The target is a DivIVA domain-containing protein from Bacillales, possibly a single domain of it: MFSRKKEARYAAGLNFDIENVEPFLHQVSRDFLDSGFNNKEIEGILSEIHLMKEDHEQKELGTFEVIFKGKPTNIRIIAEIHIEDDSKEVVLYFYSVKKLVKKIDKLMMQIGEELY

The starting binder is an antibody Fv, with heavy and light variable domains: VH: EVQLQESGPSLVKPSQTLSLTCSVTGDSITSRNWSWIRKFPGNKLEYMGYIRYDGSTYYHPSLKSRISITRDTSKNQYYLQLNSVTTEDTATYYCARLLSSYWGQGTSVTVSS VL: DIVLTQSPATLSVTPGDSVSLSCRASQSVSNMLHWYQQKSHESPRLLIKYASKLYSGIPSRFSGSGSGTDFTLSINSVETEDFGMYFCQQKMLHNITFGGGTKLEIK

In silico complex, binder last:
């Protein structure tokens, strides 16, 4: 199916409290995927993010196989935490096929506007 | 309160090495990420690179062959070394905490014969 | 390398005017674009993170918008303290670049 050769670079500027990450991944699955992230994958992602402690610490969370428009498609996720005085923000970078990355980017922008 | 202060020479001759120090107070350099940025005549900013909480470094590709950023955690200081300078390296040099408003006041460096 | 092009280079206004400053990226940076202000004889200060998030302590007359390649910093009713240089900056993991700047000056 798709190889990593058609991977588009993509980053979110959405400030997540850790509690907002899970709803976001469910939203991506609901809105864009025929088969998305399962509960075990989401629990693993959240567990890794909780262990991150240093400002601008980066961690590859994994490569996840989903079904996008009927085709098996890989999503690679890198997390980066930002520590600002009393708060901890999580930025998620998504790498996948261009059409899916554009949809995720649009959703992140919509969520950012609602929070501000 | 986090404060940063640059120190070093204001004049360096071409082909020499520019060495600057950033002294940090109010925060530990092992808990954050620390940048060097310079502002050229004409008000253009260039991001030079940063040193991470764990001591690893990342540099702008155009500078990678001649830049080094290091630290001394016992002094809570980090350093810029820029080799083989030319007049095009004349700038105001800032140290800063990555992606923040915590910047030093800047130090003017002229590269001239 | 990701080039950020700011326009206009100079913007002359009277206090009370509302203005918009543009930053355009040579390739998509999603919403990972930040805005700084630098007044004469001062160090830069952060105004906006992630295209639209107002940084703590920054007046609400500042706002940011955009995603992908086209970004705007808006100042609603410019005050005399707002004159100076404005820079956009992107950070995509370890890739960090600044725009060329816009000078906001009094008419």
């Amino acid at each position: 199916m798709f190889s990593r050769k058609k991977e588009a670079r993509y980053a979110a500027g959405l400030n997540f409290d850790i509690e907002n990450v899970e709803p976001f991944l469910h939203q991506v699955s609901r809105d864009f995927l025929d088969s998305g992230f399962n509960n075990k994958e989401i629990e693993g992602i959240l567990s890794e993010i909780h262990l991150m402690k240093e400002d601008h610490e980066q961690k590859e969370l994994g490569t996840f196989e989903v079904i996008f428009k009927g085709k098996p498609t890989n999503i690679r996720i890198i997390a980066e935490i930002h520590i600002e005085d009393d708060s901890k923000e999580v930025v998620l970078y998504f790498y996948s096929v261009k059409k899916l990355v554009k949809k995720i980017d649009k959703l992140m922008m919509q969520i950012g506007e609602e929070l501000y | 309160e986090v404060q940063l202060q640059e120190s070093g020479p204001s004049l360096v001759k071409p082909s020499q090495t520019l060495s600057l120090t950033c002294s940090v107070t109010g925060d530990s350099i092992t808990s954050r990420n620390w940048s060097w940025i310079r502002k050229f005549p004409g008000n253009k900013l260039e991001y030079m690179g940063y040193i991470r909480y764990d001591g690893s470094t990342y540099y702008h590709p155009s500078l990678k062959s001649r830049i080094s950023i290091t630290r001394d955690t016992s002094k809570n200081q980090y350093y810029l070394q820029l080799n083989s300078v030319t007049t095009e390296d004349t700038a105001t040099y800032y140290c800063a905490r990555l992606l923040s408003s915590y910047w030093g006041q800047g130090t003017s460096v002229t590269v001239s014969s | 390398d990701i080039v950020l092009t700011q326009s206009p280079a100079t913007l002359s206004v009277t206090p009370g005017d509302s203005v918009s400053l543009s930053c355009r990226a040579s390739q998509s940076v999603s919403n990972m674009l930040h805005w700084y202000q630098q007044k004469s004889h001062e160090s830069p200060r952060l105004l906006i993170k992630y295209a639209s998030k107002l940084y703590s302590g920054i007046p609400s007359r500042f706002s940011g918008s955009g995603s992908g390649t086209d970004f705007t910093l808006s100042i609603n009713s410019v005050e005399t303290e707002d004159f100076g240089m404005y820079f956009c900056q992107q950070k995509m993991l370890h890739n960090i670049t600044f725009g060329g700047g816009t000078k906001l000056e009094i008419k």

The site spans several target strands, including those around Gly13, His56, His82 and Tyr93, along with nearby loops and the helical stretch from Val101 to Met109. Binder residues carry the prefix H: or L: for the heavy or light chain, and target residues carry none. Numbering is sequential along each chain, not by an antibody convention.

All structures and binding outcomes here are computer predictions, not measurements. Each variant is made from the running best, initially the starting design, and compared with it. A replacement is carried forward only where stated.

## Variant 1

Problem: In CDR-L3, L:Lys91 lies against His56 and forms a salt bridge with Glu80. What does histidine in place of L:Lys91 do?

Solution: The variant is predicted to bind much more weakly, and the model cannot place it reliably. Histidine is shorter and mostly neutral, so it probably cannot sustain the pairing with Glu80.

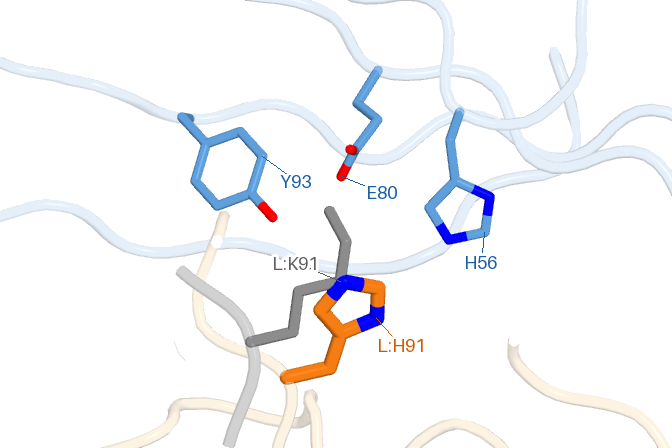
Histidine in place of L:Lys91, with the old side chain gray, the new one orange, and the target's His56, Glu80 and Tyr93 blue. Here and below, any dashes link polar atoms that lie close in one sampled model; the discussion ignores those that don't recur across predictions.

## Variant 2

Problem: L:Tyr50, in CDR-L2, rests on Asn15, His82 and Val91 and hydrogen-bonds to His82. How does threonine in place of L:Tyr50 fare?

Solution: Predicted binding is essentially unchanged. Threonine retains only the contact with Asn15, which suggests that the ring contributes less than its contacts imply.

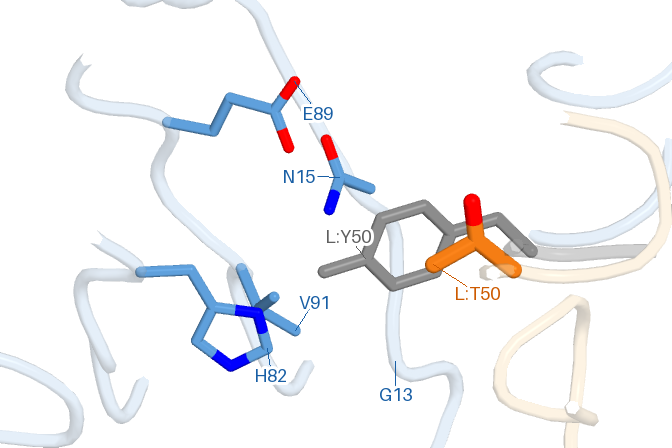
Threonine in place of L:Tyr50, near Asn15, His82 and Val91.

## Variant 3

Problem: L:Leu93, in CDR-L3, nestles against Gln58, Ile78 and Tyr93. What follows from proline in place of L:Leu93?

Solution: The calculation strongly disfavors it, and no dependable binding geometry emerges. Proline has less reach and restricts the backbone, and either could pull the loop off this largely nonpolar patch.

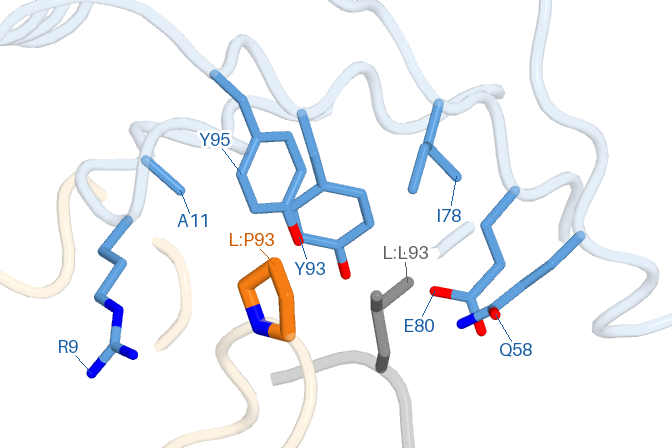
Proline in place of L:Leu93, near Gln58, Ile78 and Tyr93.

## Variant 4

Problem: The ring of H:Tyr53, in CDR-H2, lies against Glu54 and Glu57. What is the effect of lysine in place of H:Tyr53?

Solution: This replacement is predicted to destabilize the complex, whose arrangement becomes uncertain. Although lysine complements the glutamates in charge, a broad ring may cover them better than a flexible chain does.

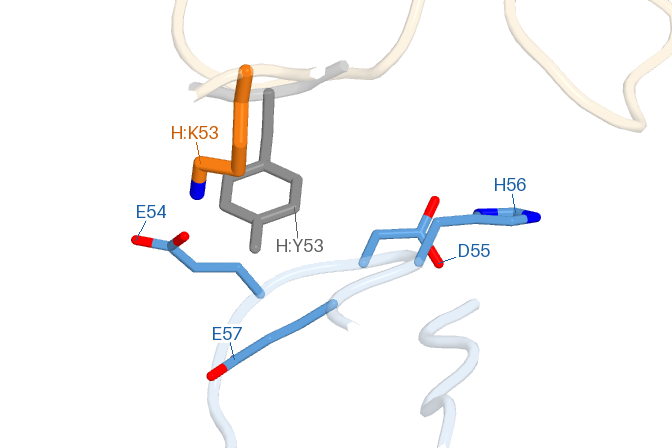
Lysine in place of H:Tyr53, near Glu54 and Glu57.

## Variant 5

Problem: H:Arg32, in CDR-H1, contacts Asp55 and Ile83 and hydrogen-bonds to the Ile83 backbone. What happens with methionine in place of H:Arg32?

Solution: Weaker binding is predicted, with no trustworthy structure to inspect. Methionine keeps much of the length but lacks the charged, polar tip, which may matter beside the acidic Asp55.

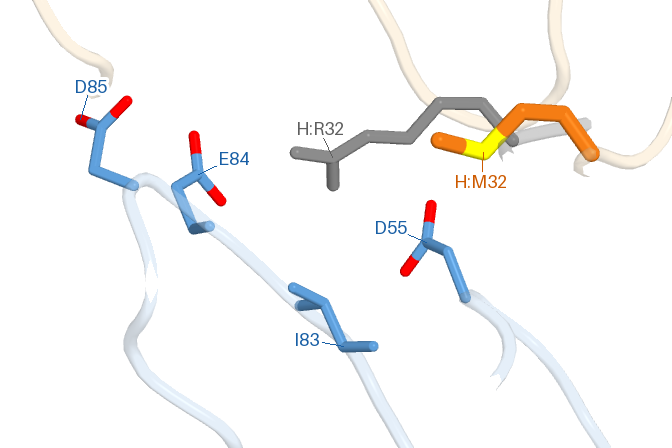
Methionine in place of H:Arg32, near Asp55, Ile83 and Glu84.

## Variant 6

Problem: H:Arg52, in CDR-H2, only grazes His56, Glu57 and Gln58. How does lysine in place of H:Arg52 compare?

Solution: The calculation has no real preference. Lysine brushes His56 and Gln58, while elsewhere L:Tyr55 stops resting on Glu84. Exchanging positive side chains probably matters little where contact is so light.

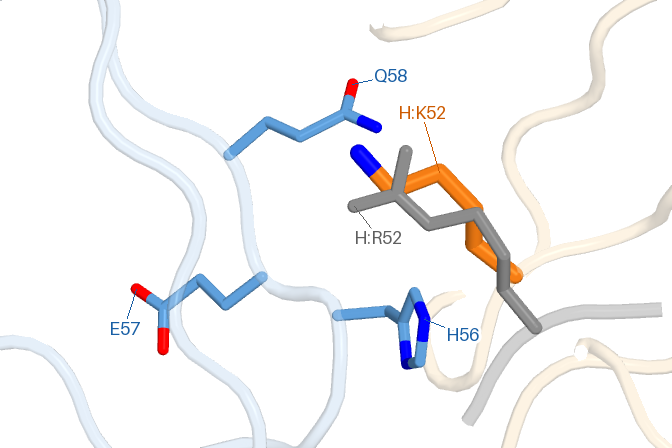
Lysine in place of H:Arg52, near His56, Glu57 and Gln58.

## Variant 7

Problem: L:Leu93 sits against Gln58, Ile78 and Tyr93. What does glycine in place of L:Leu93 do?

Solution: The complex is predicted to be greatly destabilized, and the binder's position is unclear. Flexible glycine fares as poorly as rigid proline, pointing to the loss of leucine's nonpolar bulk as a shared cause.

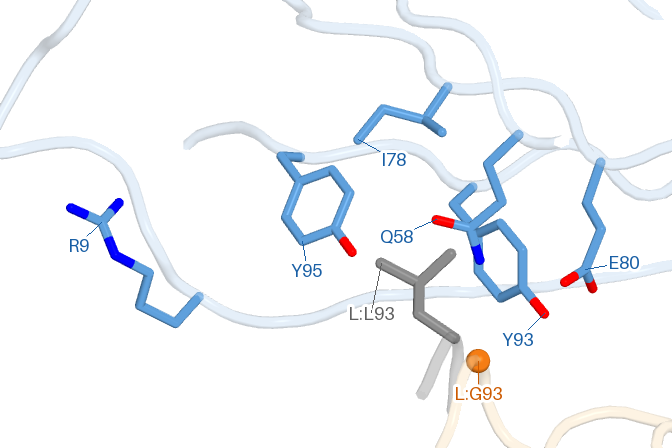
Glycine in place of L:Leu93, near Gln58, Ile78 and Tyr93.

## Variant 8

Problem: H:Asn33, in CDR-H1, hydrogen-bonds to Asp55, including its backbone, and to His56, which it also lies against. What comes of glycine in place of H:Asn33?

Solution: Predicted binding stays about level. Glycine makes no lasting contact, and L:Lys91 no longer rests on His56. The lost hydrogen bonds may offer little net gain over bonds to water.

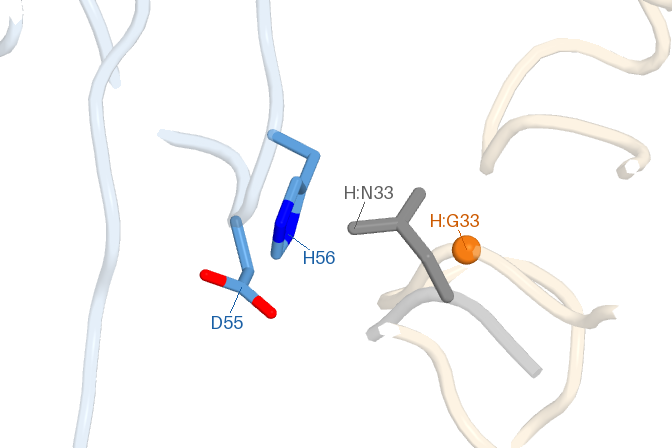
Glycine in place of H:Asn33, near Asp55 and His56.

## Variant 9

Problem: H:Leu98, in CDR-H3, leans on His56. How does tryptophan in place of H:Leu98 fare?

Solution: It is disfavored by the calculation, which finds no convincing way to dock the variant. Tryptophan could in principle stack with histidine, but the space is probably too tight for it.

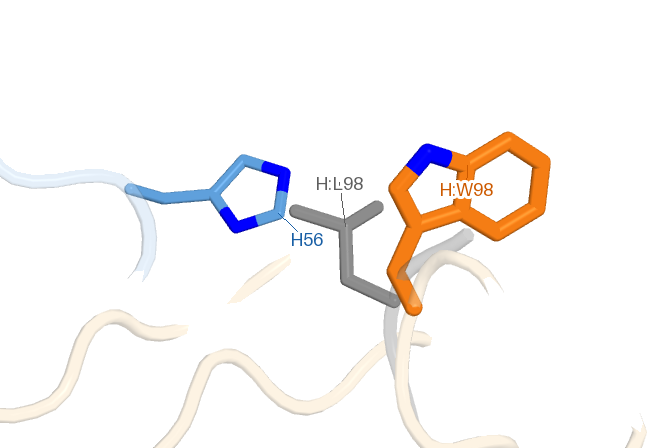
Tryptophan in place of H:Leu98, near His56.

## Variant 10

Problem: H:Arg32 touches Asp55 and Ile83, with a hydrogen bond to the latter's backbone. What results from leucine in place of H:Arg32?

Solution: The variant is predicted to bind more weakly, and its placement is unresolved. With both leucine and methionine disfavored, a nonpolar side chain seems a poor match for these acidic surroundings.

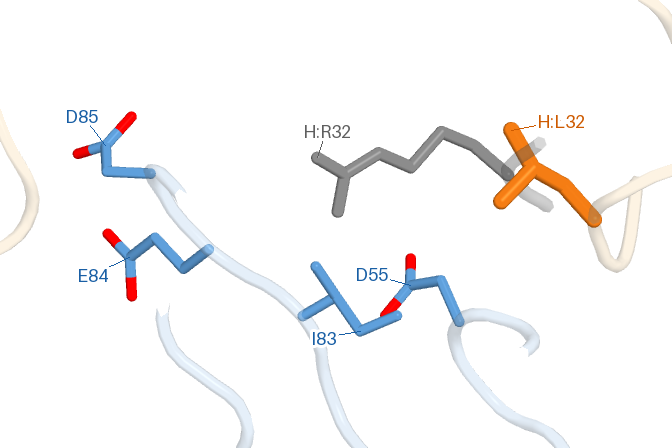
Leucine in place of H:Arg32, near Asp55, Ile83 and Glu84.

## Variant 11

Problem: H:Ile29, in CDR-H1, has no persistent contact with the target. What is the effect of lysine in place of H:Ile29?

Solution: The variant is predicted to bind more tightly and becomes the running best, so H:Lys29 is carried forward. Lysine makes no lasting contact either, and H:Arg32 loses its hydrogen bond to the Ile83 backbone. The contacts do not explain the gain, though a shifted loop or distant attraction to the acidic surface might. Some contacts described below differ in this new model.

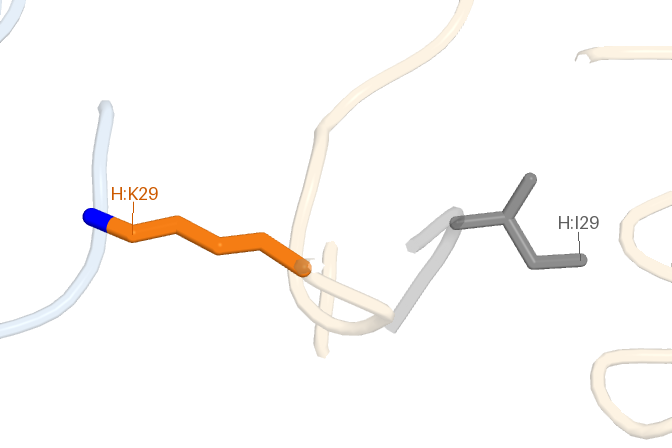
Lysine in place of H:Ile29, with the old binder laid onto the new pose and no target residue close enough to draw.

## Variant 12

Problem: L:Leu93 now contacts Gln58, Ile78, Tyr93 and Tyr95, and its backbone hydrogen-bonds to Tyr93. What does proline in place of L:Leu93 do in this setting?

Solution: Much weaker binding is predicted. Proline touches only Tyr93, and the backbone hydrogen bond is gone. Elsewhere, L:Asn31 meets Leu14 and L:Ser30 stops resting on Gly13. The shrunken footprint supports the idea that leucine's coverage of this patch matters.

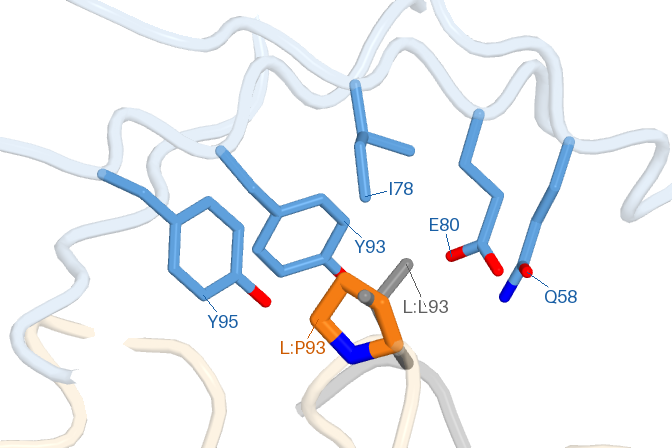
Proline in place of L:Leu93, near Gln58, Ile78, Tyr93 and Tyr95.

## Variant 13

Problem: L:Ser30, in CDR-L1, sits against Gly13 and hydrogen-bonds to its backbone and to Asp105. What happens with lysine in place of L:Ser30?

Solution: The replacement is predicted to destabilize the complex severely, leaving no credible arrangement. Lysine might pair with Asp105, but a position so close to the target's backbone probably lacks room for it.

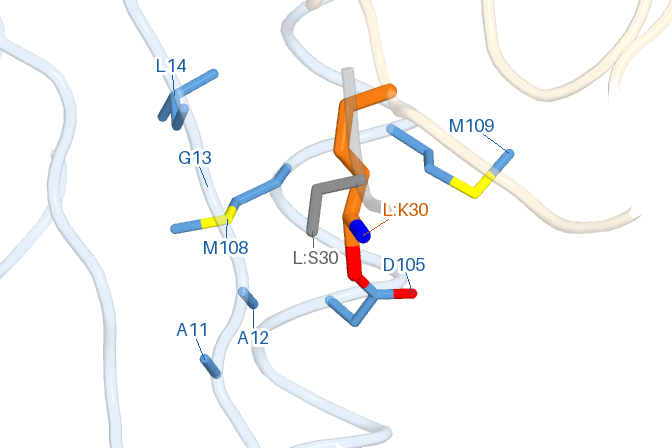
Lysine in place of L:Ser30, near Ala12, Gly13 and Asp105.

## Variant 14

Problem: L:Ser30 lies on Gly13, hydrogen-bonding to that residue's backbone and to Asp105. How does tyrosine in place of L:Ser30 compare?

Solution: It is heavily disfavored by the calculation, and the model settles on no reliable fit. Tyrosine keeps a hydroxyl but holds it much farther out. Together with lysine, it suggests that size is the obstacle.

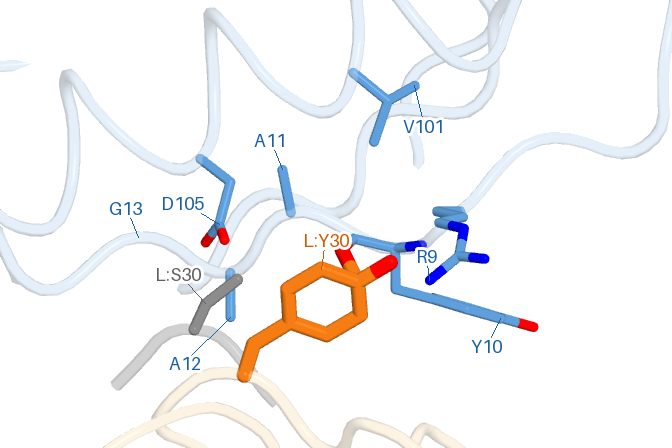
Tyrosine in place of L:Ser30, near Ala11, Gly13 and Asp105.

## Variant 15

Problem: In the running best, H:Asn33 hydrogen-bonds to the Asp55 backbone. What follows from lysine in place of H:Asn33?

Solution: Predicted binding is far weaker, and the docking is too uncertain to read. Since glycine is tolerated in the starting design, the likely trouble is fitting a long, charged chain here, more than losing asparagine.

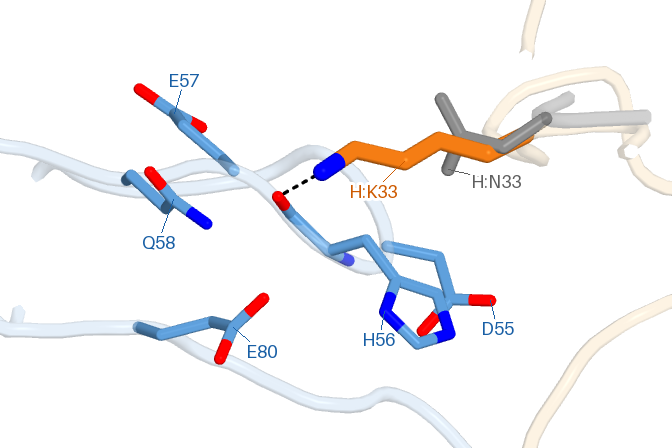
Lysine in place of H:Asn33, near Asp55, His56 and Glu57.

## Variant 16

Problem: The amide-bearing H:Asn33 has a hydrogen bond to the Asp55 backbone. What does aspartate in place of H:Asn33 do?

Solution: This variant is predicted to bind more weakly. Aspartate just skims His56, H:Leu98 loses its contact with His56, and H:Arg52 comes to rest on Gln58. The size hardly changes, so repulsion from Asp55 is a plausible cause. Neither charge seems welcome here.

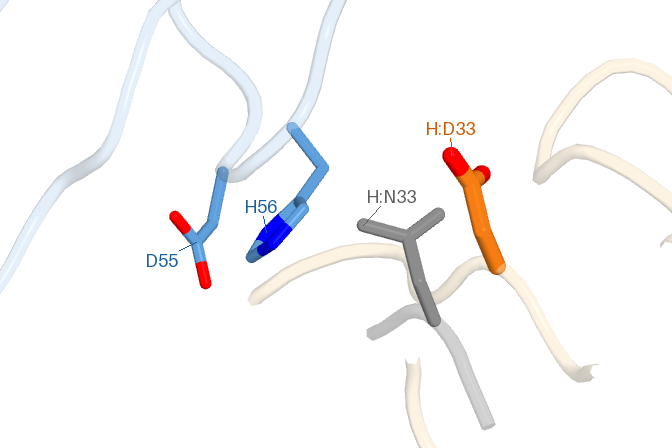
Aspartate in place of H:Asn33, near Asp55 and His56.

## Variant 17

Problem: L:Tyr50 now lies against Asn15, His82 and Glu89, hydrogen-bonding to His82 and Glu89. How does leucine in place of L:Tyr50 fare?

Solution: The calculation disfavors it. Leucine makes only glancing contact with Glu89, L:Ser30 loses its hold on Gly13, and L:Asn31 loses a hydrogen bond to Asn15. These polar surroundings may accept threonine or tyrosine more readily than a purely nonpolar chain, although threonine is tested only in the starting design.

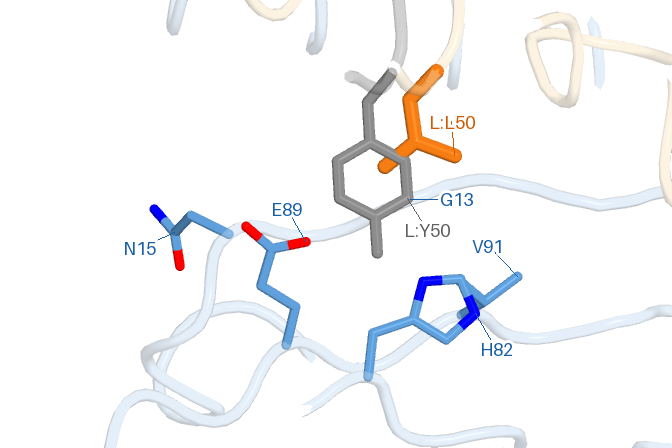
Leucine in place of L:Tyr50, near Asn15, His82 and Glu89.

## Variant 18

Problem: L:Ser28, in CDR-L1, hydrogen-bonds to Asp105. What is the effect of phenylalanine in place of L:Ser28?

Solution: The replacement is predicted to stabilize the complex, and this variant becomes the running best. The ring settles against Tyr10, Ala11, Ala12 and Asp105. Serine's hydrogen bond is gone, and L:Ser30 gives up both its bond to Asp105 and its packing against Gly13. Covering this largely nonpolar surface probably outweighs those losses.

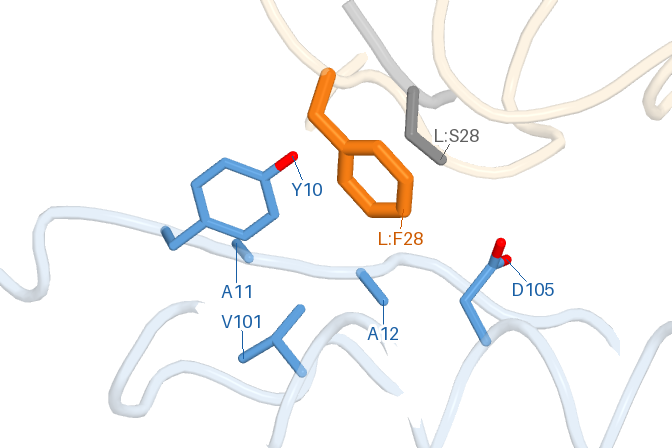
Phenylalanine in place of L:Ser28, near Tyr10, Ala11, Ala12 and Asp105.

## The resulting design

The best design overall has lysine in place of H:Ile29 and phenylalanine in place of L:Ser28. It is predicted to bind much more tightly than the starting design, and its modelled interface is of moderate confidence.

Its sequence is: VH: EVQLQESGPSLVKPSQTLSLTCSVTGDSKTSRNWSWIRKFPGNKLEYMGYIRYDGSTYYHPSLKSRISITRDTSKNQYYLQLNSVTTEDTATYYCARLLSSYWGQGTSVTVSS VL: DIVLTQSPATLSVTPGDSVSLSCRASQFVSNMLHWYQQKSHESPRLLIKYASKLYSGIPSRFSGSGSGTDFTLSINSVETEDFGMYFCQQKMLHNITFGGGTKLEIK

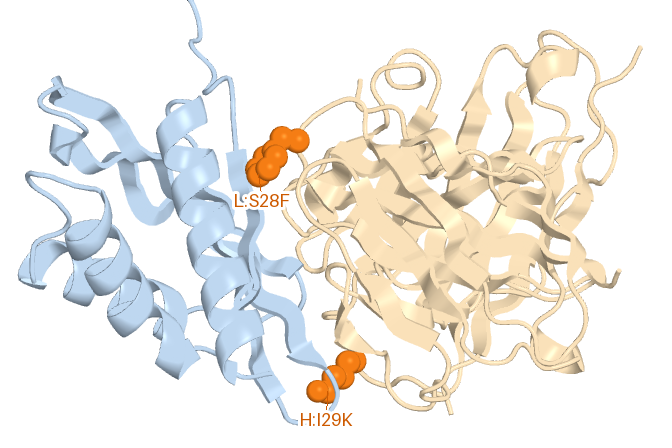
The whole final complex, with the target pale blue, the binder pale orange, and the side chains that differ from the start as orange spheres.

## What this target wants from a binder

The predictions put much of the weight on the light chain. They favor the nonpolar bulk of L:Leu93 against Gln58, Ile78 and Tyr93, and the long, positive L:Lys91 opposite Glu80. In CDR-L1 they favor an aromatic ring at L:28, over Tyr10 to Ala12, and a small residue at L:30, beside the Gly13 backbone. At L:50 they accept tyrosine or threonine. The modelled salt bridges from L:Lys49 to Glu84 and L:Lys53 to Glu89 are untested.

On the heavy chain, which faces the stretch from Glu54 to Gln58, the predictions favor a ring at H:53, a moderately sized nonpolar residue at H:98 and a small, neutral one at H:33. Arginine and lysine do equally well at H:52. H:Lys29 is favored for no clear reason, and arginine is preferred at H:32 in the starting design, though it is not among the final design's main contacts.

The replacements to avoid, by these predictions, are proline or glycine at L:93, histidine at L:91, leucine at L:50, bulk at L:30 or H:98, nonpolar chains at H:32 and charge at H:33. Nearby acidic residues are not reason enough to add lysine, which is disfavored at H:33, H:53 and L:30, where shape and available room appear to matter more.